A binder for this site on Darcynin 1, a protein from Pseudomonadota, faced a problem of mixed chemistry. The surface combined nonpolar side chains, which favor burial, with charged side chains and backbone groups, which are costly to remove from water unless given new partners. A helical minibinder of 93 residues was mutated against it, and each candidate was compared with the parent sequence, meaning the best design up to that point. All structures and binding outcomes were predictions from modeled complexes, not measurements.

Target sequence: MTAAKPPVFTLFMLLRSQPAWLALSRAERGAYVAAEVSPILARWPQVGLRFYDAEAFSGRCTDLMVFETADLQAYAFLIDALRDTAFLGRPYFEVLEIIPALEDGYKACEAAA

Starting binder sequence: SDARKALRRRAKSIVDADLSDEEFERSVLEYILSIYEKAGDNDLNEAILLSLIFIQYFMNHPKLSEKKRKIAQDLQTFILIFGGKEALAEKLN

Computed backbone of the complex, before any changes:
């Protein structure tokens, strides 16, 4: 029996900003994130996060949140908390899709047959 | 692993049954709920992982229609937004 090391997932969340978010100034957006979003992110440091502007490069989504973690339970709790805010709960962003991925997971899972 | 073999067998049986889109979605959701029920509150990490592996089978399957692949994709997003036994049970009803 192998002691299983949980795989590290990268989860790509594709977002579309909504009119309510676009109506905020940059200063208002920054203040909102600092007050309402950042404290939630800090509660689960085992989930790494990067936020990317994609509007110039994609007709599908405006933004990406990219989560990286080996702890999918912490991810689930983090998302649950974020769903209770205007950021993901509405009206600021619509979640279009979440794509889970493993870096080179195909090769690792197959044990390089 | 035995868990992955069981998932693959169930997924293959769902594909082979040639279900309607609605029956397909229900069958996939029912099995995912059973994964969460078996894990209980003690192993949410395992429940999520197994569910993602299970869904992956359908998203990569050459025999599934585009609509069923979209259903699987939407279920993946649902799990990653709402992931929990209660949300899954509610979606089935």

The first candidate carried L44R in the binder's third helix, where the leucine had rested against target Q73. The result was a large predicted loss. Although the arginine formed a salt bridge with target D80, that pairing probably did not repay the lost packing and the cost of partly desolvating two charges.

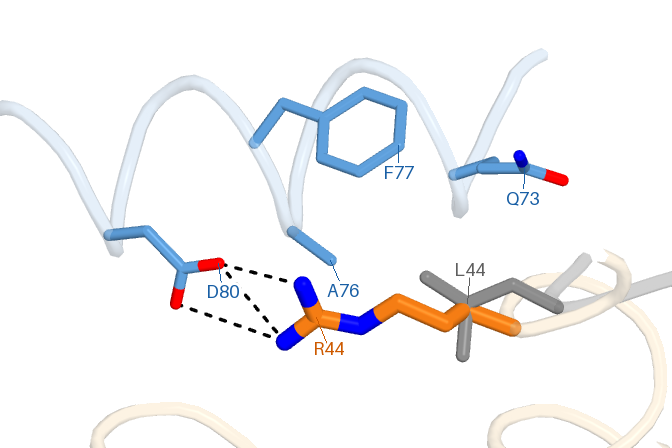
L44R beside target Q73, A76, F77 and D80, with the old side chain in gray, the new one in orange and target residues in blue. Throughout, dashed lines are the polar contacts of just the one model drawn; some don't hold up in repeat predictions, and the text doesn't count them.

The next candidate combined R4K, I48L, L80A and F82T. Binder R4 had grazed target C109, while I48 met target L72 and F82 met target R83. Binder L80 lay among target L11, Y75, I98 and P100. This candidate scored far below the parent sequence, and the model could not place it reliably. Shortening L80 may have emptied a hydrophobic pocket, but its effect could not be separated from the others.

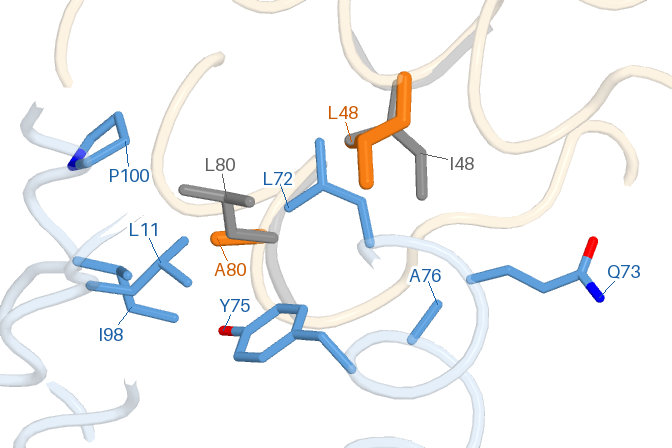
L80A and I48L overlaid on the earlier pose, near target L11, L72, Y75, I98 and P100.

N42G, Q56R, Q76T and I81L were introduced together. Binder N42 and Q56 had no persistent partners. In the fourth helix, Q76 touched target P100, and I81 contacted target R83, V95 and I98 while its backbone hydrogen-bonded to that arginine. The candidate was predicted to bind better and became the parent sequence. T76 and L81 preserved the packing, though not the hydrogen bond, and G42 and R56 brushed target Q73 and C109, respectively. A better local fit was possible, but these contacts did not clearly explain the gain.

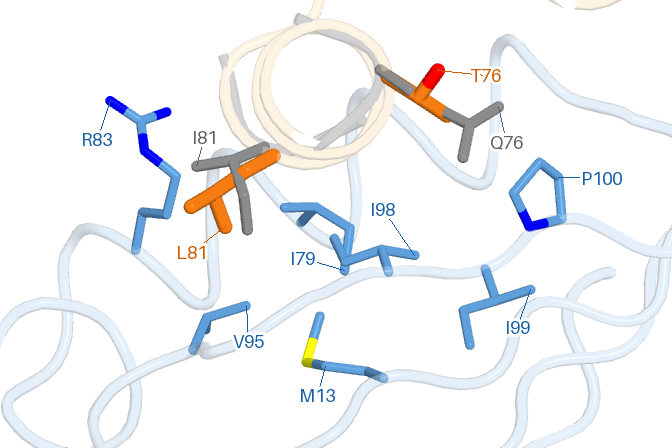
I81L and Q76T with target R83, V95, I98 and P100.

G83P altered the loop after the binder's fourth helix, where glycine had made no lasting contact. It gave a predicted gain and was carried forward. The proline lay against target A76 and I79, and binder N45 gained packing against target Q73 and a hydrogen bond to its backbone. Proline probably helped by covering nonpolar surface on the target helix while restricting the flexibility of the loop.

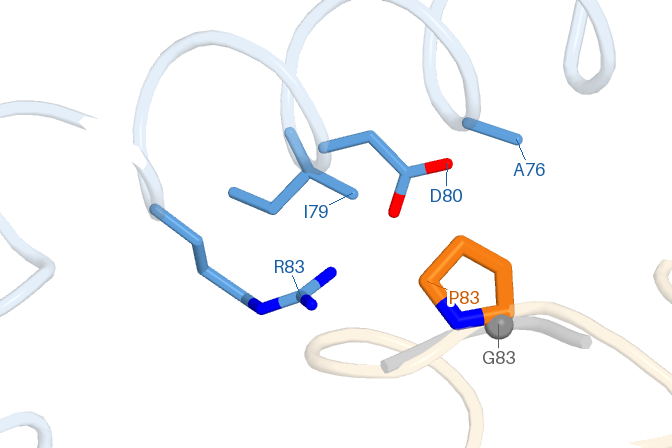
G83P with target A76, I79, D80 and R83.

Another candidate joined L44M, N45D and F82S. Binder L44 and N45 had both contacted target Q73, with N45 hydrogen-bonding to the backbone of target L72 and Q73, and binder F82 had leaned on target R83. By the model, it was far less likely to bind. M44 still met target Q73, but D45 touched target L72 without the hydrogen bonds, and S82 scarcely reached the arginine. Aspartate lacks the donor group of asparagine, and serine lacks the broad face of phenylalanine, so either change could have contributed.

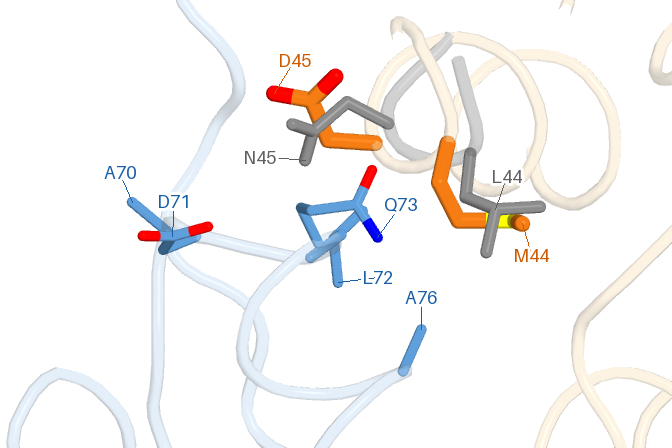
N45D and L44M with target D71, L72, Q73 and A76.

D43L, T77E, L80F and P83E came next. Binder D43 had only skimmed target Q73, whereas T77 contacted target E97 and I98 and hydrogen-bonded to the latter's backbone. L80 occupied its pocket, and P83 covered target A76 and I79. A large predicted loss followed, with no dependable binding arrangement. Possible causes included a glutamate placed beside the acidic target E97 and a rigid ring crowding the pocket.

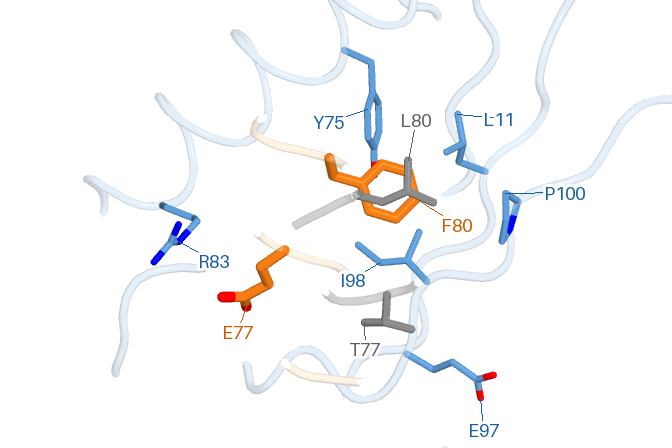
L80F and T77E with target Y75, E97, I98 and P100.

The following candidate contained R8Y, R56V, Q73Y and L80I. Binder R8 had lightly touched target A113, R56 had no regular partner in this parent sequence, binder Q73 hydrogen-bonded to target E97, and L80 met target Y75, I98 and P100. It was predicted to bind much worse, and its position on the target was uncertain. Isoleucine branches nearer the backbone than leucine and may have fitted poorly, although the other mutations could equally have been responsible.

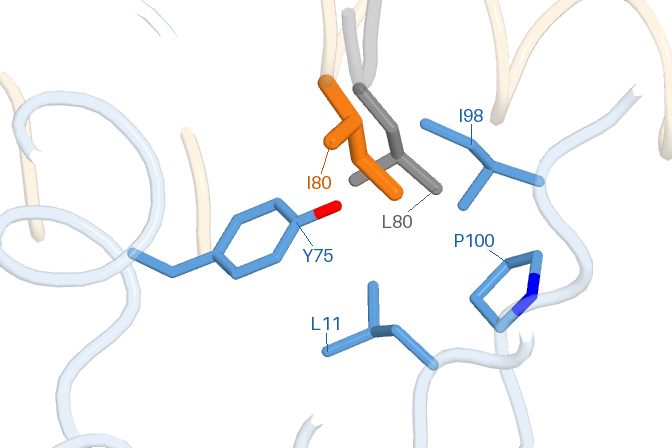
L80I among target L11, Y75, I98 and P100.

I48D, R56V, L80M and F82L changed the unengaged binder R56 together with the residues facing target L72, the pocket at target Y75, and target R83. The combination scored far below the parent sequence and yielded no trustworthy complex. One plausible liability was D48, which put a charge where isoleucine had met a nonpolar side chain.

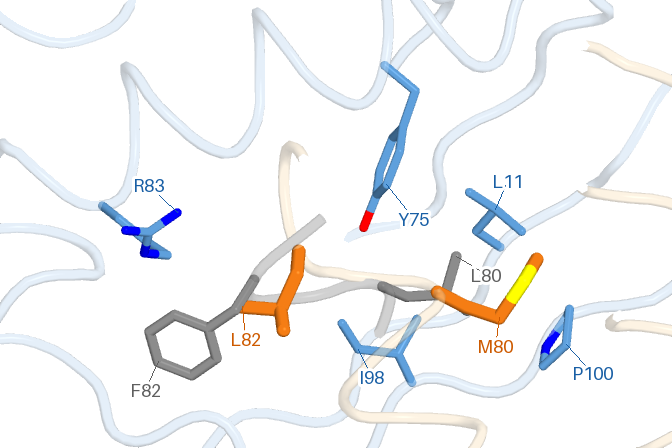
L80M and F82L superimposed on the earlier pose, with target Y75, R83, I98 and P100.

N45D was then combined with L49P, L52W and L80V. Binder N45 had bonded to the target backbone, L49 contacted target P7 and F9, L52 contacted target F9 and P100, and L80 sat in the pocket. The predicted loss was large, and no bound orientation was well supported. Proline inside the third helix may have disrupted its backbone hydrogen bonding, while the other mutations altered polarity or size at existing contacts.

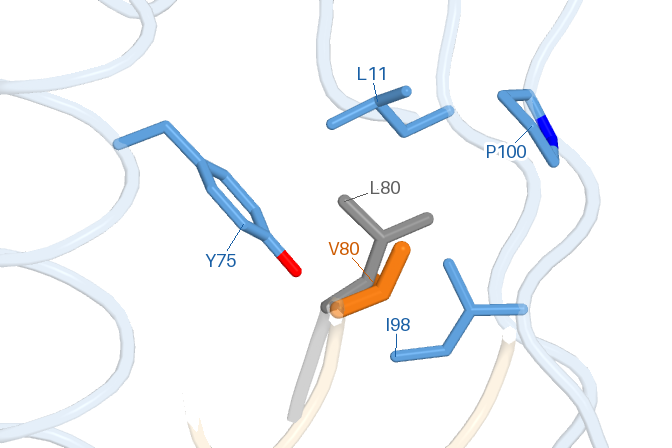
L80V laid over the earlier pose, among target L11, Y75, I98 and P100.

A further candidate carried D43T, I53V, L81M and P83E. Binder D43 and I53 had little or no contact, L81 met target R83 and V95, and P83 met target A76 and I79. The model judged it much less likely to bind. M81 reached additional residues, target I79 and I98, but E83 contacted target R83 in place of the proline's partners. Binder L49 also parted from target P7, and L52 from target P100. Wider contact at one position apparently failed to offset losses elsewhere.

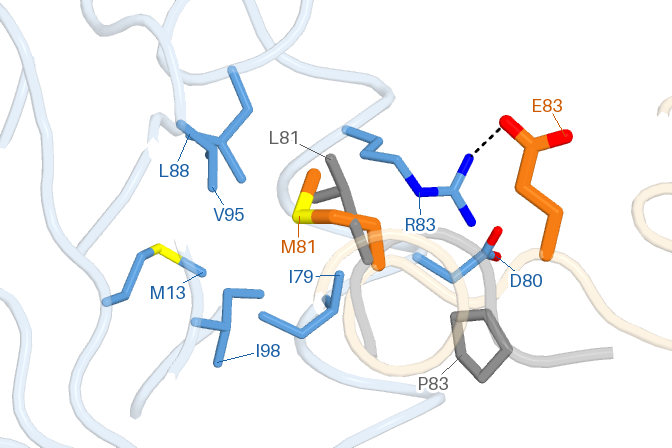
L81M and P83E with target I79, D80, R83, V95 and I98.

L80G, made alone, removed the binder side chain that lay against target Y75, I98 and P100. This candidate was predicted to bind far worse. Glycine retained the backbone hydrogen bond to target Y75 but none of the packing, and binder N45 no longer packed against target Q73. The comparison suggested that the leucine side chain itself mattered, by filling the pocket and perhaps by stabilizing the helix.

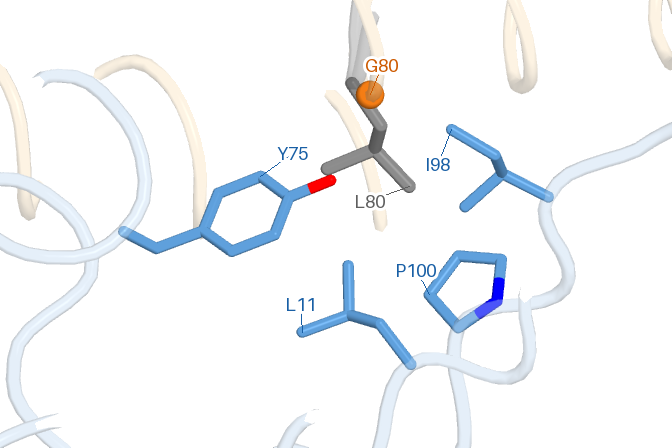
L80G with target L11, Y75, I98 and P100.

I53S replaced a residue in the binder's third helix that had no sustained contact with the target. It scored about level with the parent sequence and was not retained. Serine likewise found no partner, and binder L49 lost its contact with target P7. Position 53 probably tolerated a smaller, polar residue because it contributed little to the interface.

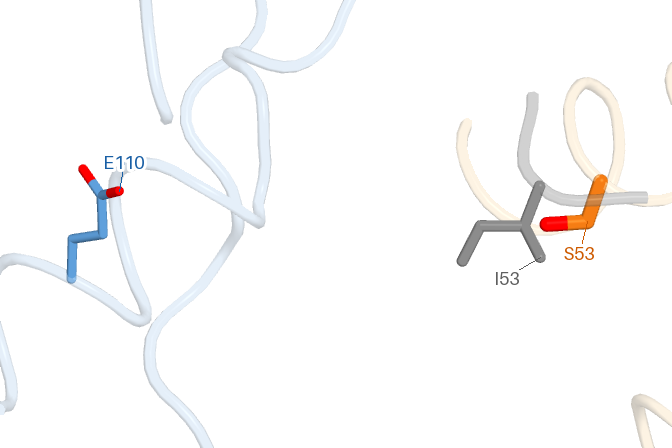
I53S shown with target E110.

R4A, L49R and L50N were made together. Of the original binder residues, only L49 consistently touched the target, at P7 and F9. The candidate scored above the parent sequence and replaced it. R49 kept only the contact with target P7, A4 and N50 stayed unengaged, and binder Q73 lost its hydrogen bond and packing with target E97. The contacts therefore did not explain the gain, although arginine may have suited this position by offering a hydrocarbon stem with a water-compatible tip.

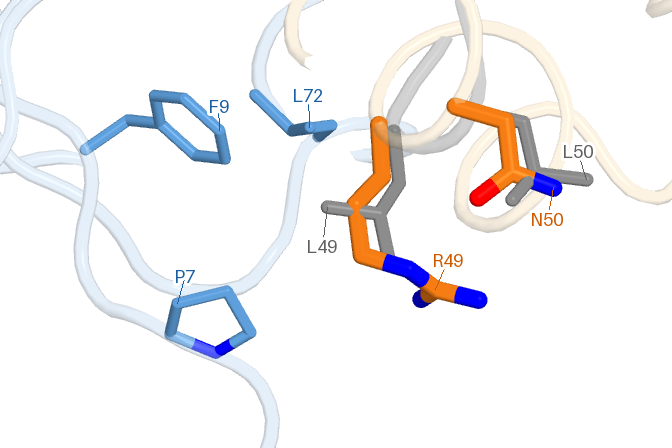
L49R and L50N with target P7, F9 and L72.

The next set was R56K, Q73W, L80E and L81Y. Binder R56 and Q73 had made glancing contacts with target L102 and E97, respectively, while L80 filled the pocket and L81 met target R83, V95 and I98. The outcome was a large predicted loss, without a reliable complex. Burying glutamate among nonpolar residues would be expected to be costly, and the larger aromatic side chains may have added strain.

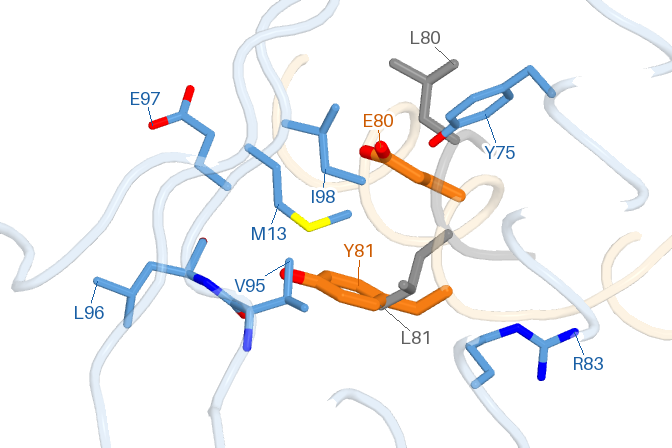
L80E and L81Y overlaid on the earlier pose, with target Y75, R83, V95 and I98.

T76F, T77I and F82Y changed the binder residues lying against target P100, target E97 and I98, and target R83, respectively. This candidate was much less likely to bind, by the model. F76 and Y82 kept their predecessors' partners, but I77 touched only target E97. Isoleucine has no hydroxyl, and the loss of the hydrogen bond to the backbone of target I98 was a plausible contributor.

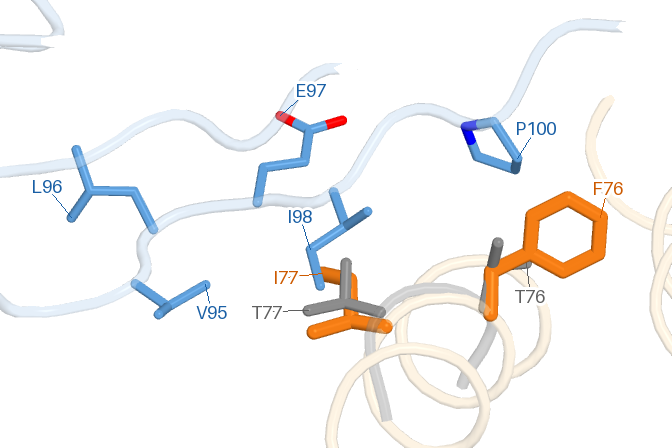
T77I and T76F with target E97, I98 and P100.

R56E reversed the charge of a residue in the binder's third helix that only just reached target L102. It scored far below the parent sequence, and the model no longer settled on a binding arrangement. So faint a contact did not account for the loss. Since glutamine and arginine had both been accommodated here, repulsion from acidic target residues was one possible explanation.

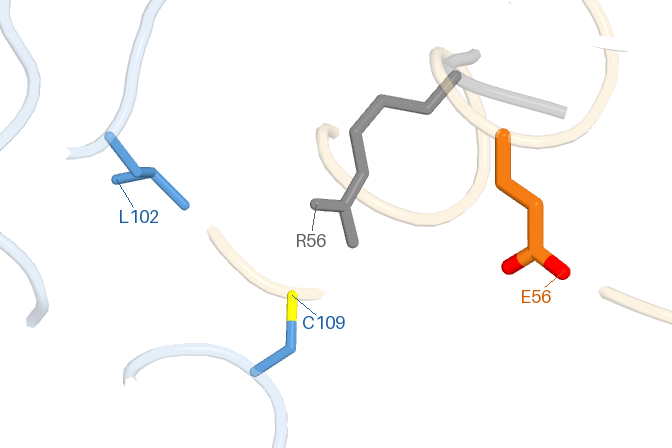
R56E superimposed on the earlier pose, with target L102 and C109.

D43N, L44Y and L80W altered the two binder residues beside target Q73 and the leucine enclosed by target L11, Y75, I98 and P100. Predicted binding was much worse, with no credible placement on the target. Tryptophan may have been too bulky for the pocket, although the accompanying mutations prevented a firm assignment.

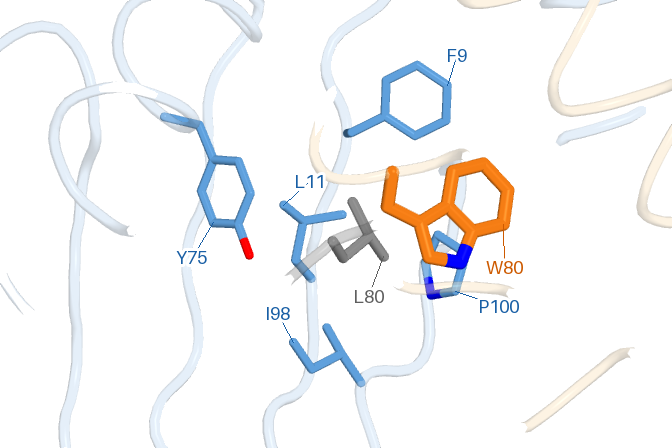
L80W laid over the earlier pose, with target F9, L11, Y75, I98 and P100.

F82Y, on its own, added a hydroxyl to the binder ring resting on target R83. Predicted binding was essentially unchanged, and the parent sequence was kept. Tyrosine made the same contact, suggesting that the shared ring was the useful feature. By inference, the earlier loss with T76F, T77I and F82Y arose mainly from one or both threonine replacements.

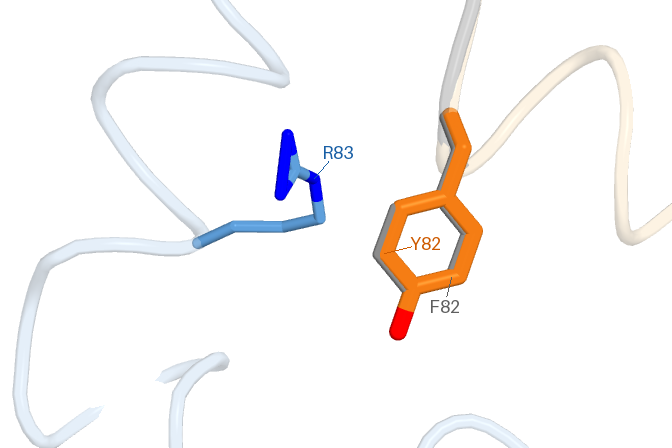
F82Y beside target R83.

The best design overall thus carried R4A, N42G, L49R, L50N, Q56R, Q76T, I81L and G83P. It was predicted to bind far better than the starting design, and its interface was modeled with confidence.

Final binder sequence: SDAAKALRRRAKSIVDADLSDEEFERSVLEYILSIYEKAGDGDLNEAIRNSLIFIRYFMNHPKLSEKKRKIAQDLTTFILLFPGKEALAEKLN

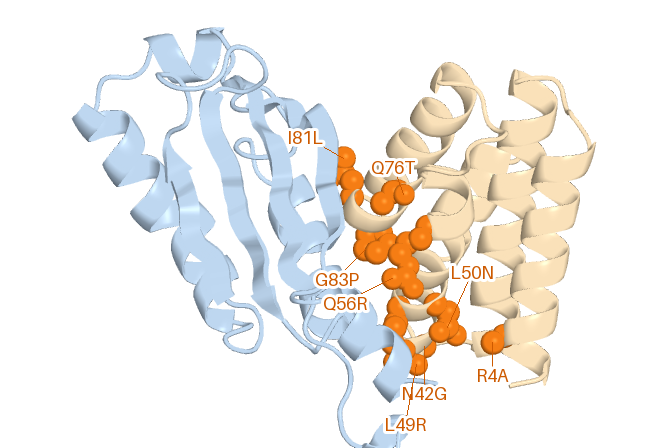
The whole final complex, with the target in pale blue, the binder in pale orange and side chains that differ from the start as orange spheres.

The predictions favored a nonpolar center built around leucine at binder position 80, seated among target L11, Y75, I98 and P100. Every candidate that replaced it scored far lower, although only glycine was tested alone. Around it, aliphatic binder residues covered neighboring surfaces: L44 on target Q73, I48 on target L72, L52 on target F9 and P100, and L81 on target R83, V95 and I98. In the binder's adjoining loop, the model accepted either phenylalanine or tyrosine at position 82 and favored proline at 83, against target A76 and I79.

The favored polar contacts were neutral hydrogen bonds to the target backbone, from binder N45 to target L72 and Q73 and from binder T77 to target I98. Threonine at binder position 76 and arginine at 49 and 56 belonged to improved candidates, though their separate contributions remained unknown. The predictions argued directly against arginine at binder position 44, glutamate at 56 and glycine at 80. Less directly, they argued against acidic residues at binder positions 45, 48, 77, 80 and 83, and against giving up established packing or those backbone hydrogen bonds for added charge or bulk.